# A nanobody against an Oceanospirillaceae esterase

The target is an esterase from an Oceanospirillaceae bacterium.

Target sequence: MTTPTEDNPVHLYNCGLQVRVSDLNYGNHLGNDAILSYFHEIRVQWLSHNQLSEQDVGGCGLIMTGANIDYLKQGHLHQKLTLSLSVSNIGKARFSLGYKLKEQKTGHPIATGSTHMGCFDYQRQKPARMPPGFAELLK

Starting nanobody, numbered sequentially along the chain: QVQLVESGGALVQPGGSLRLSCAASGFTYEPLLFRWYRQAPGKEREWVAGMNARSGSTSYEDSVKGRFTISRDDARNTVYLQMNSLKPEDTAVYYCNVIAEGSYWGQGTQVTVSS

The two are predicted to dock like this:
């Protein structure tokens, strides 16, 4: 049995994206903030694919407590990209998601990143233990 | 000990209906997801339908939408797949899958749609 780690993460989901005008920064390239929004989009798509949501993954929700992004190459208007999602560092209430954003045609990396995620009880406003069924989906 | 027992598979004519059942027991934690898969000879197992055990939210593979319905009894121990307007391409072994403290599978039930 292999536990996902940063060096050996478990793949969860892929999606395609296209850079929109609203994603551009002042210098007319894909903005740093837009990339974080892309990370949010793939999380939502992944959960929806499993009939879940960020508000309910089995009796609690998810919260993002931190993010790291490495910007490797500029993105351009209307460029078609692929984004992959993986998981590592699974604890009792927390886990890390990994992200790789690439140009669709070439596979060249545009950005990589990670987010620190926690299971969270929004009604009580406190951390929650990861539901066992949700933990099973991360394997 | 978790047990999943599928039943209801049969030989039916095109246009017919069947209801598959999956009796599920022995979970330590409440199930999160109920799913049905199928596998035709020489093909990979494919997802057919899913249900969130808490919300009751359902989703379906495109080729079965409007014809198949996943449901659950009030006692929460049996999951169904109602299959209407069956076609020869629906012929497969159908598997129940439950996500709970683990990913659990039944042994399958054969559905054959033929004249």
């Amino acid at each position: 049995m292999t536990t996902p780690t940063e060096d050996n993460p478990v793949h969860l989901y892929n999606c395609g994206l296209q850079v929109r005008v609203s994603d551009l920064n002042y210098g007319n390239h894909l903005g740093n903030d837009a990339i974080l929004s892309y990370f949010h989009e793939i999380r939502v798509q992944w959960l929806s694919h499993n009939q879940l949501s960020e508000q309910d993954v089995g009796g609690c929700g998810l919260i993002m407590t931190g993010a790291n992004i490495d910007y490797l190459k500029q993105g351009h208007l209307h460029q078609k990209l692929t984004l992959s999602l993986s998981v590592s560092n699974i604890g009792k209430a927390r886990f890390s998601l990994g992200y790789k954003l690439k140009e669709q045609k070439t596979g060249h990396p545009i950005a990589t990143g990670s987010t620190h995620m926690g299971c969270f009880d929004y009604q009580r406003q406190k951390p929650a233990r990861m539901p066992p069924g949700f933990a099973e989906l991360l394997k | 000990q978790v047990q999943l027992v599928e039943s209801g598979g049969a030989l039916v004519q095109p246009g017919g209906s069947l209801r598959l059942s999956c009796a599920a027991s022995g979970f330590t934690y409440e199930p999160l997801l109920f799913r049905w898969y199928r596998q035709a000879p020489g093909k990979e197992r494919e997802w057919v339908a899913g249900m969130n055990a808490r919300s009751g939210s359902t989703s379906y593979e495109d080729s079965v939408k409007g014809r198949f319905t996943i449901s659950r009894d009030d006692a929460r121990n049996t999951v169904y797949l109602q299959m209407n307007s069956l076609k020869p391409e629906d012929t497969a072994v159908y598997y129940c899958n439950v996500i709970a403290e683990g990913s659990y599978w039944g042994q399958g039930t054969q559905v054959t749609v033929s004249s």

All structures and binding outcomes here come from computed models of the complex, and none has been measured.

## CDR1 and CDR3 near the target's G133–K139 stretch

Trial 1 combines L32H in CDR1 with G102A in CDR3, and the calculation strongly disfavors it. In the starting design, L32 rests against target L52 and G133, while G102 only grazes target E136. The variant cannot be placed reliably, so its contacts are unknown. Polar histidine may suit the nonpolar patch poorly, though the lost glycine could also matter.

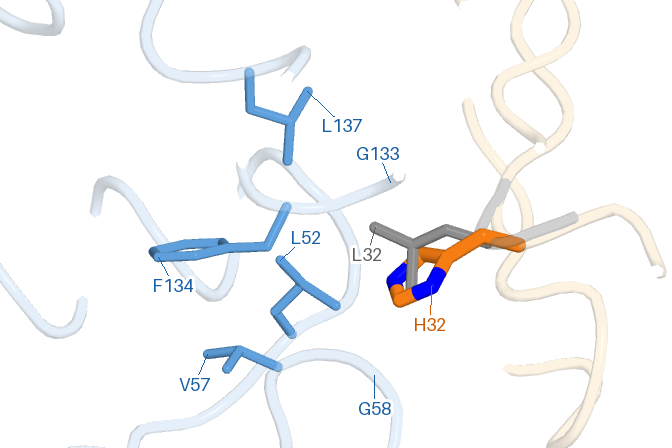
L32H near target L52, G133 and F134, with the old side chain in gray, the new one in orange and target residues in blue. These views use one predicted model apiece and draw its polar contacts as dashes; only those that persist from model to model count as bonds in the text.

Trial 2, S57I in CDR2 with S103R in CDR3, is predicted to strengthen binding. Position 57 only brushes target Q51 before and after. S103 touches target E136 and hydrogen-bonds to it through the backbone. The longer, positive R103 forms a salt bridge with E136 and hydrogen-bonds to the backbone of target E136, L137 and K139. This probably outweighs the losses elsewhere: binder L33 and I99 leave target L137, and binder R54 loses its salt bridge to target D56. Both substitutions enter the running best.

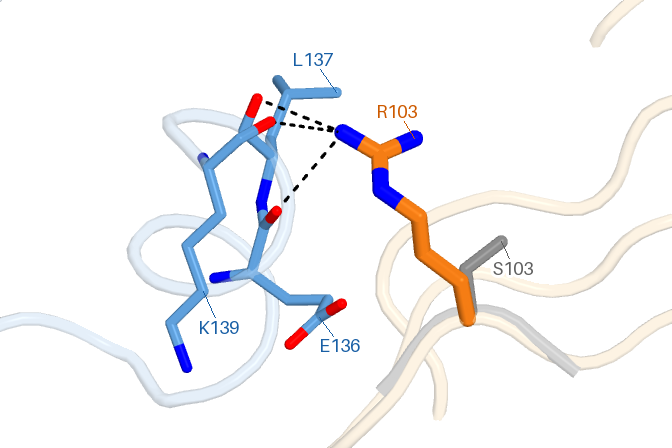
S103R beside target E136, L137 and K139.

Trial 3 pairs R54A in CDR2 with R103K and is disfavored. R54 lies against target G58 and G59, whereas alanine makes no lasting contact. K103 keeps the charge but only skims target E136 and K139, perhaps because one amino group cannot replace arginine's several hydrogen-bond donors. Either loss could account for the result.

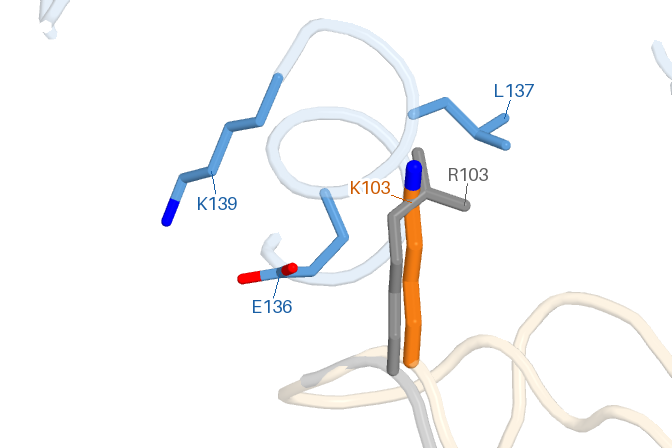
R103K beside target E136, L137 and K139.

Trial 4, L32F with G102R, leaves predicted binding about the same. Phenylalanine retains leucine's contacts and adds target V57 and F134, while R102 remains at the fringe of target E136. Binder S59 gains a hydrogen bond to the backbone of target H49. However, binder Y29, R35 and R54 lose contacts with target P132, N50 and G58, respectively, which may cancel the gains. Neither substitution is kept.

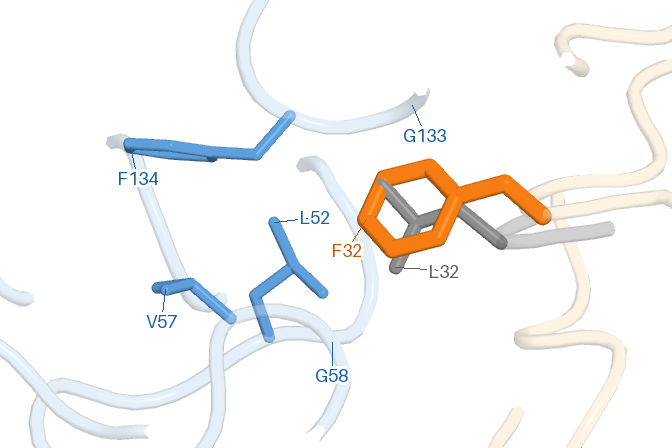
L32F among target L52, V57, G58, G133 and F134.

Trial 5 makes M51F in CDR2 and R103G, and is predicted to weaken binding. Either residue at binder position 51 has only slight contact with target Q51. Glycine at 103 keeps just a backbone hydrogen bond to target E136. Losing the arginine is the likelier cause, and gains elsewhere, including the restored salt bridge from binder R54 to target D56, do not appear to compensate.

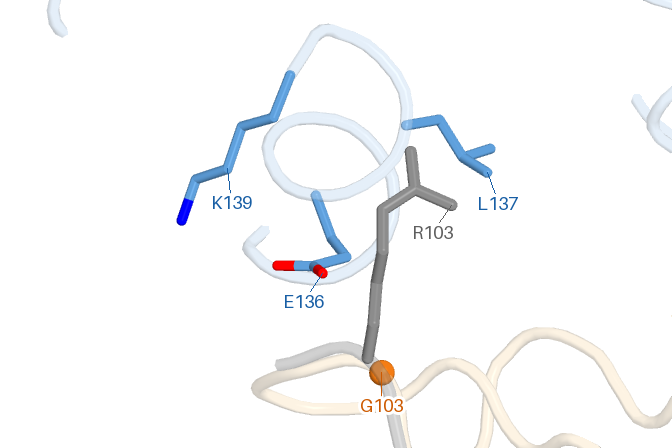
R103G beside target E136, L137 and K139.

## CDR1 and its neighbors around target N50 and P132

Trial 6, R35K in CDR1 with G102S, is neutral in the calculation. Lysine preserves arginine's hydrogen bond to target N50, and serine, like glycine, hardly reaches target E136. A long, positive donor of either kind seems acceptable at 35. The running best is unchanged.

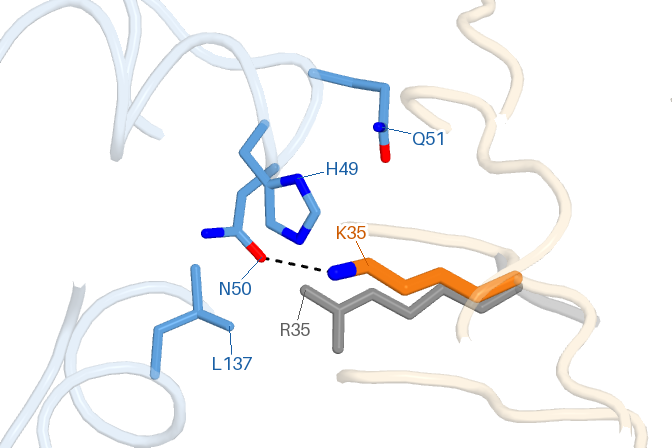
R35K near target H49, N50, Q51 and L137.

Trial 7 joins Y29F in CDR1 to G102R, with little predicted effect. Phenylalanine sits against target P132 as tyrosine does, suggesting that the hydroxyl is dispensable. R102 again makes only glancing contact with target E136, despite their opposite charges. The pair is not carried forward.

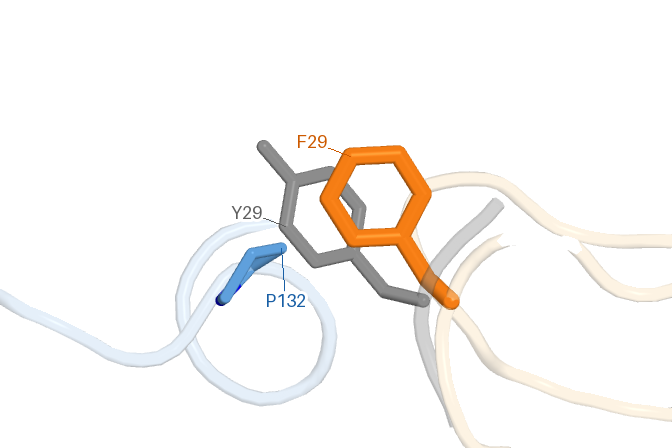
Y29F beside target P132.

Trial 8, Y29K with R35Y, is predicted to weaken binding sharply. Lysine gives up the ring's contact with target P132. Y35 still hydrogen-bonds to target N50, but is bulkier and uncharged. Binder R103 also loses contacts with target E136. The P132 contact disappears in trial 4 without a net penalty, so its loss alone may not explain the drop.

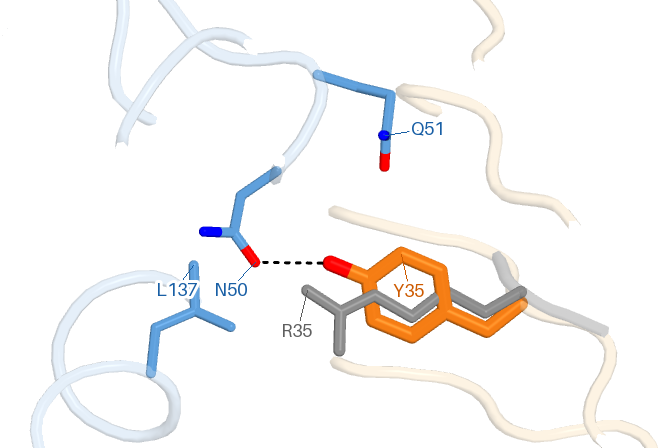
R35Y near target N50, Q51 and L137.

Trial 9 combines L33Y in CDR1 with M51I and is heavily disfavored. In the running best, L33 lies against target N50, and M51 is marginal to target Q51. No dependable model of the new complex emerges. Tyrosine might crowd the interface, or branched isoleucine might disturb CDR2, but there are no contacts to decide between these explanations.

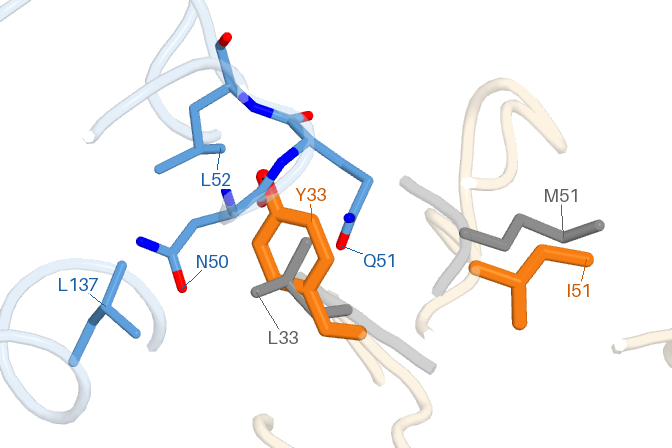
L33Y and M51I near target N50, Q51, L52 and L137.

## CDR2 and the loops around it, facing target Q51–G59

For trial 10, G50F in CDR2 with E101Q in CDR3, the calculation predicts much weaker binding. Both original residues are peripheral, G50 to target Q51 and E101 to target P132 and E136. The variant's placement is too uncertain to interpret. A ring may not fit where glycine sits, although the removed charge cannot be ruled out.

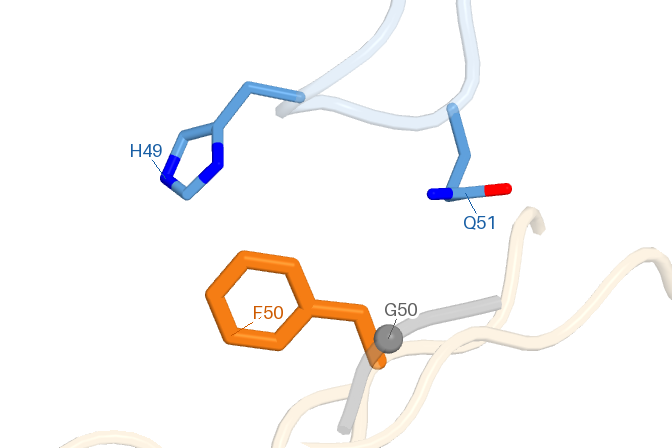
G50F near target H49 and Q51.

Trial 11, L32F with S55T in CDR2, is favored by the calculation. F32 extends leucine's contacts with target L52 and G133 to V57, G58 and F134, plausibly covering this nonpolar patch more fully. T55 just reaches target D56, where serine has no stable contact. Binder M51 gains a backbone hydrogen bond to target Q51, and L33 returns to target L137. Binder R54 trades target G58 and G59 for the D56 salt bridge, while Y29 leaves target P132. Because L32F is neutral alongside G102R, it cannot take sole credit. Both substitutions join the running best.

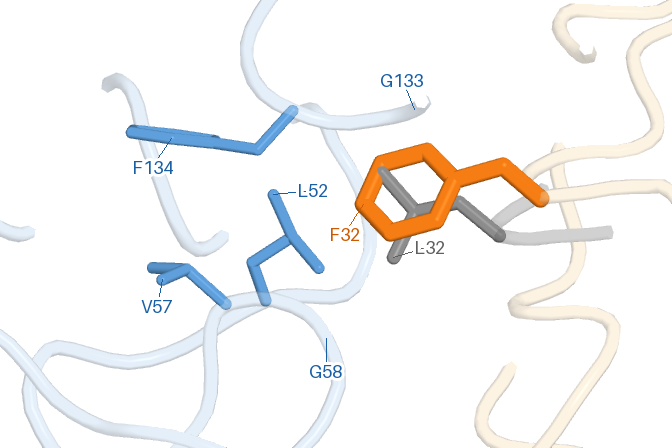
L32F among target L52, V57, G58, G133 and F134.

Trial 12 introduces E30P and F34Y in CDR1, and predicted binding is essentially unchanged. Neither position contacts the target consistently before or after, which probably explains the tolerance. Neither substitution is retained.

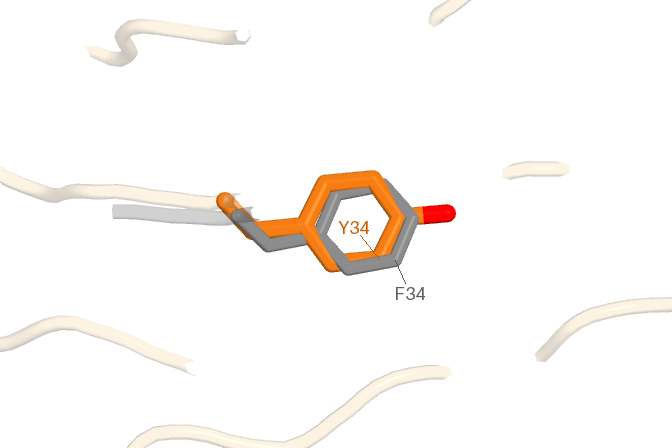
F34Y, with no target residue close enough to be drawn.

Trial 13, L33V with N52T in CDR2, is strongly disfavored. L33 contacts target N50 and L137, and N52 hydrogen-bonds to the backbone of target Q51. The shorter, branched replacements may fall short of these partners, but the variant yields no trustworthy binding arrangement in which to check.

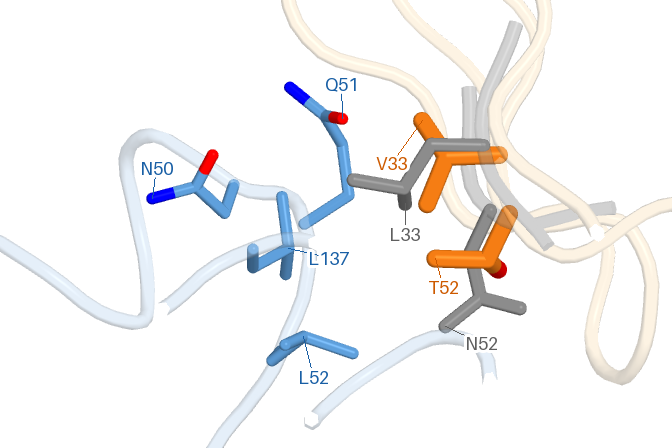
L33V and N52T near target N50, Q51, L52 and L137.

Trial 14 pairs R54V with R103K and is predicted to weaken binding. Valine cannot form the salt bridge to target D56 and has no sustained contact. K103 keeps the hydrogen bond to the backbone of target K139 but loses target E136 and L137. As in trial 3, both arginines change together, so their contributions cannot be separated.

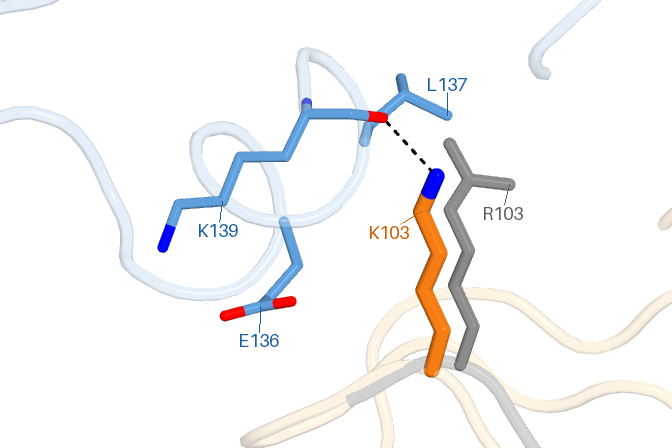
R103K beside target E136, L137 and K139.

Trial 15, F32T with S59T in CDR2, brings a large predicted loss of binding. Small, polar T32 retains only target G133 from the ring's broad footprint. T59 preserves serine's hydrogen bond to target Q51 and fits more closely against it. Other CDR2 contacts rearrange, and binder R103 loses its bond to target L137. Uncovering the nonpolar patch is the likelier cause.

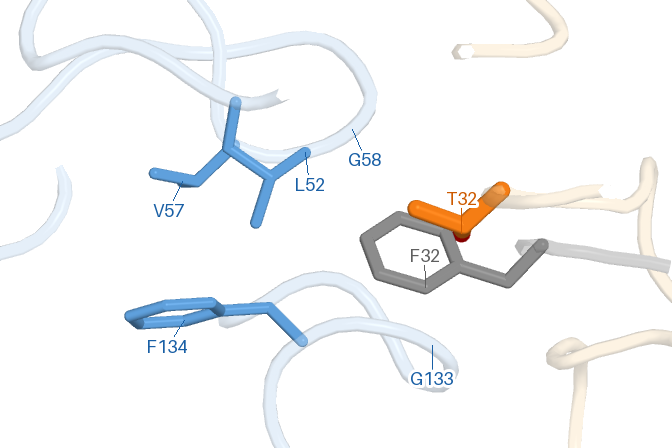
F32T among target L52, V57, G58, G133 and F134.

## The whole interface

The best design overall comes from trial 11 and carries L32F, S55T, S57I and S103R. The calculation strongly favors it over the start, with moderate confidence in the modelled interface.

Final sequence: QVQLVESGGALVQPGGSLRLSCAASGFTYEPFLFRWYRQAPGKEREWVAGMNARTGITSYEDSVKGRFTISRDDARNTVYLQMNSLKPEDTAVYYCNVIAEGRYWGQGTQVTVSS

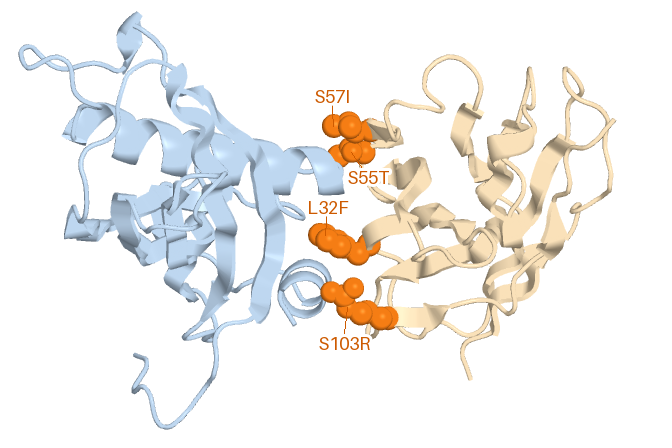
The final complex, with the target in pale blue, the binder in pale orange and side chains that differ from the start as orange spheres.

The predictions favor a large hydrophobic side chain at binder position 32, covering target L52, V57, G58, G133 and F134. They also favor arginine at 103, lying along target E136 and donating hydrogen bonds to the backbone of L137 and K139. Between these sites, binder L33 contacts target N50 and L137, arginine or lysine at 35 bonds to N50, and binder I99 rests on E136. In CDR2, the models support keeping polar N52 and S59 toward target Q51, and positive R54 toward target D56. Binder I57 and framework W47 add contact with target Q51 and H49, respectively.

Binder positions 30, 34 and 102 tolerate some change, as does swapping the aromatic ring at 29. The predictions argue against polar residues at 32, replacing the arginines at 54 and 103, resizing L33, adding bulk at G50, and combining Y29K with R35Y. Each warning rests on paired substitutions, so the share of any single position remains an inference.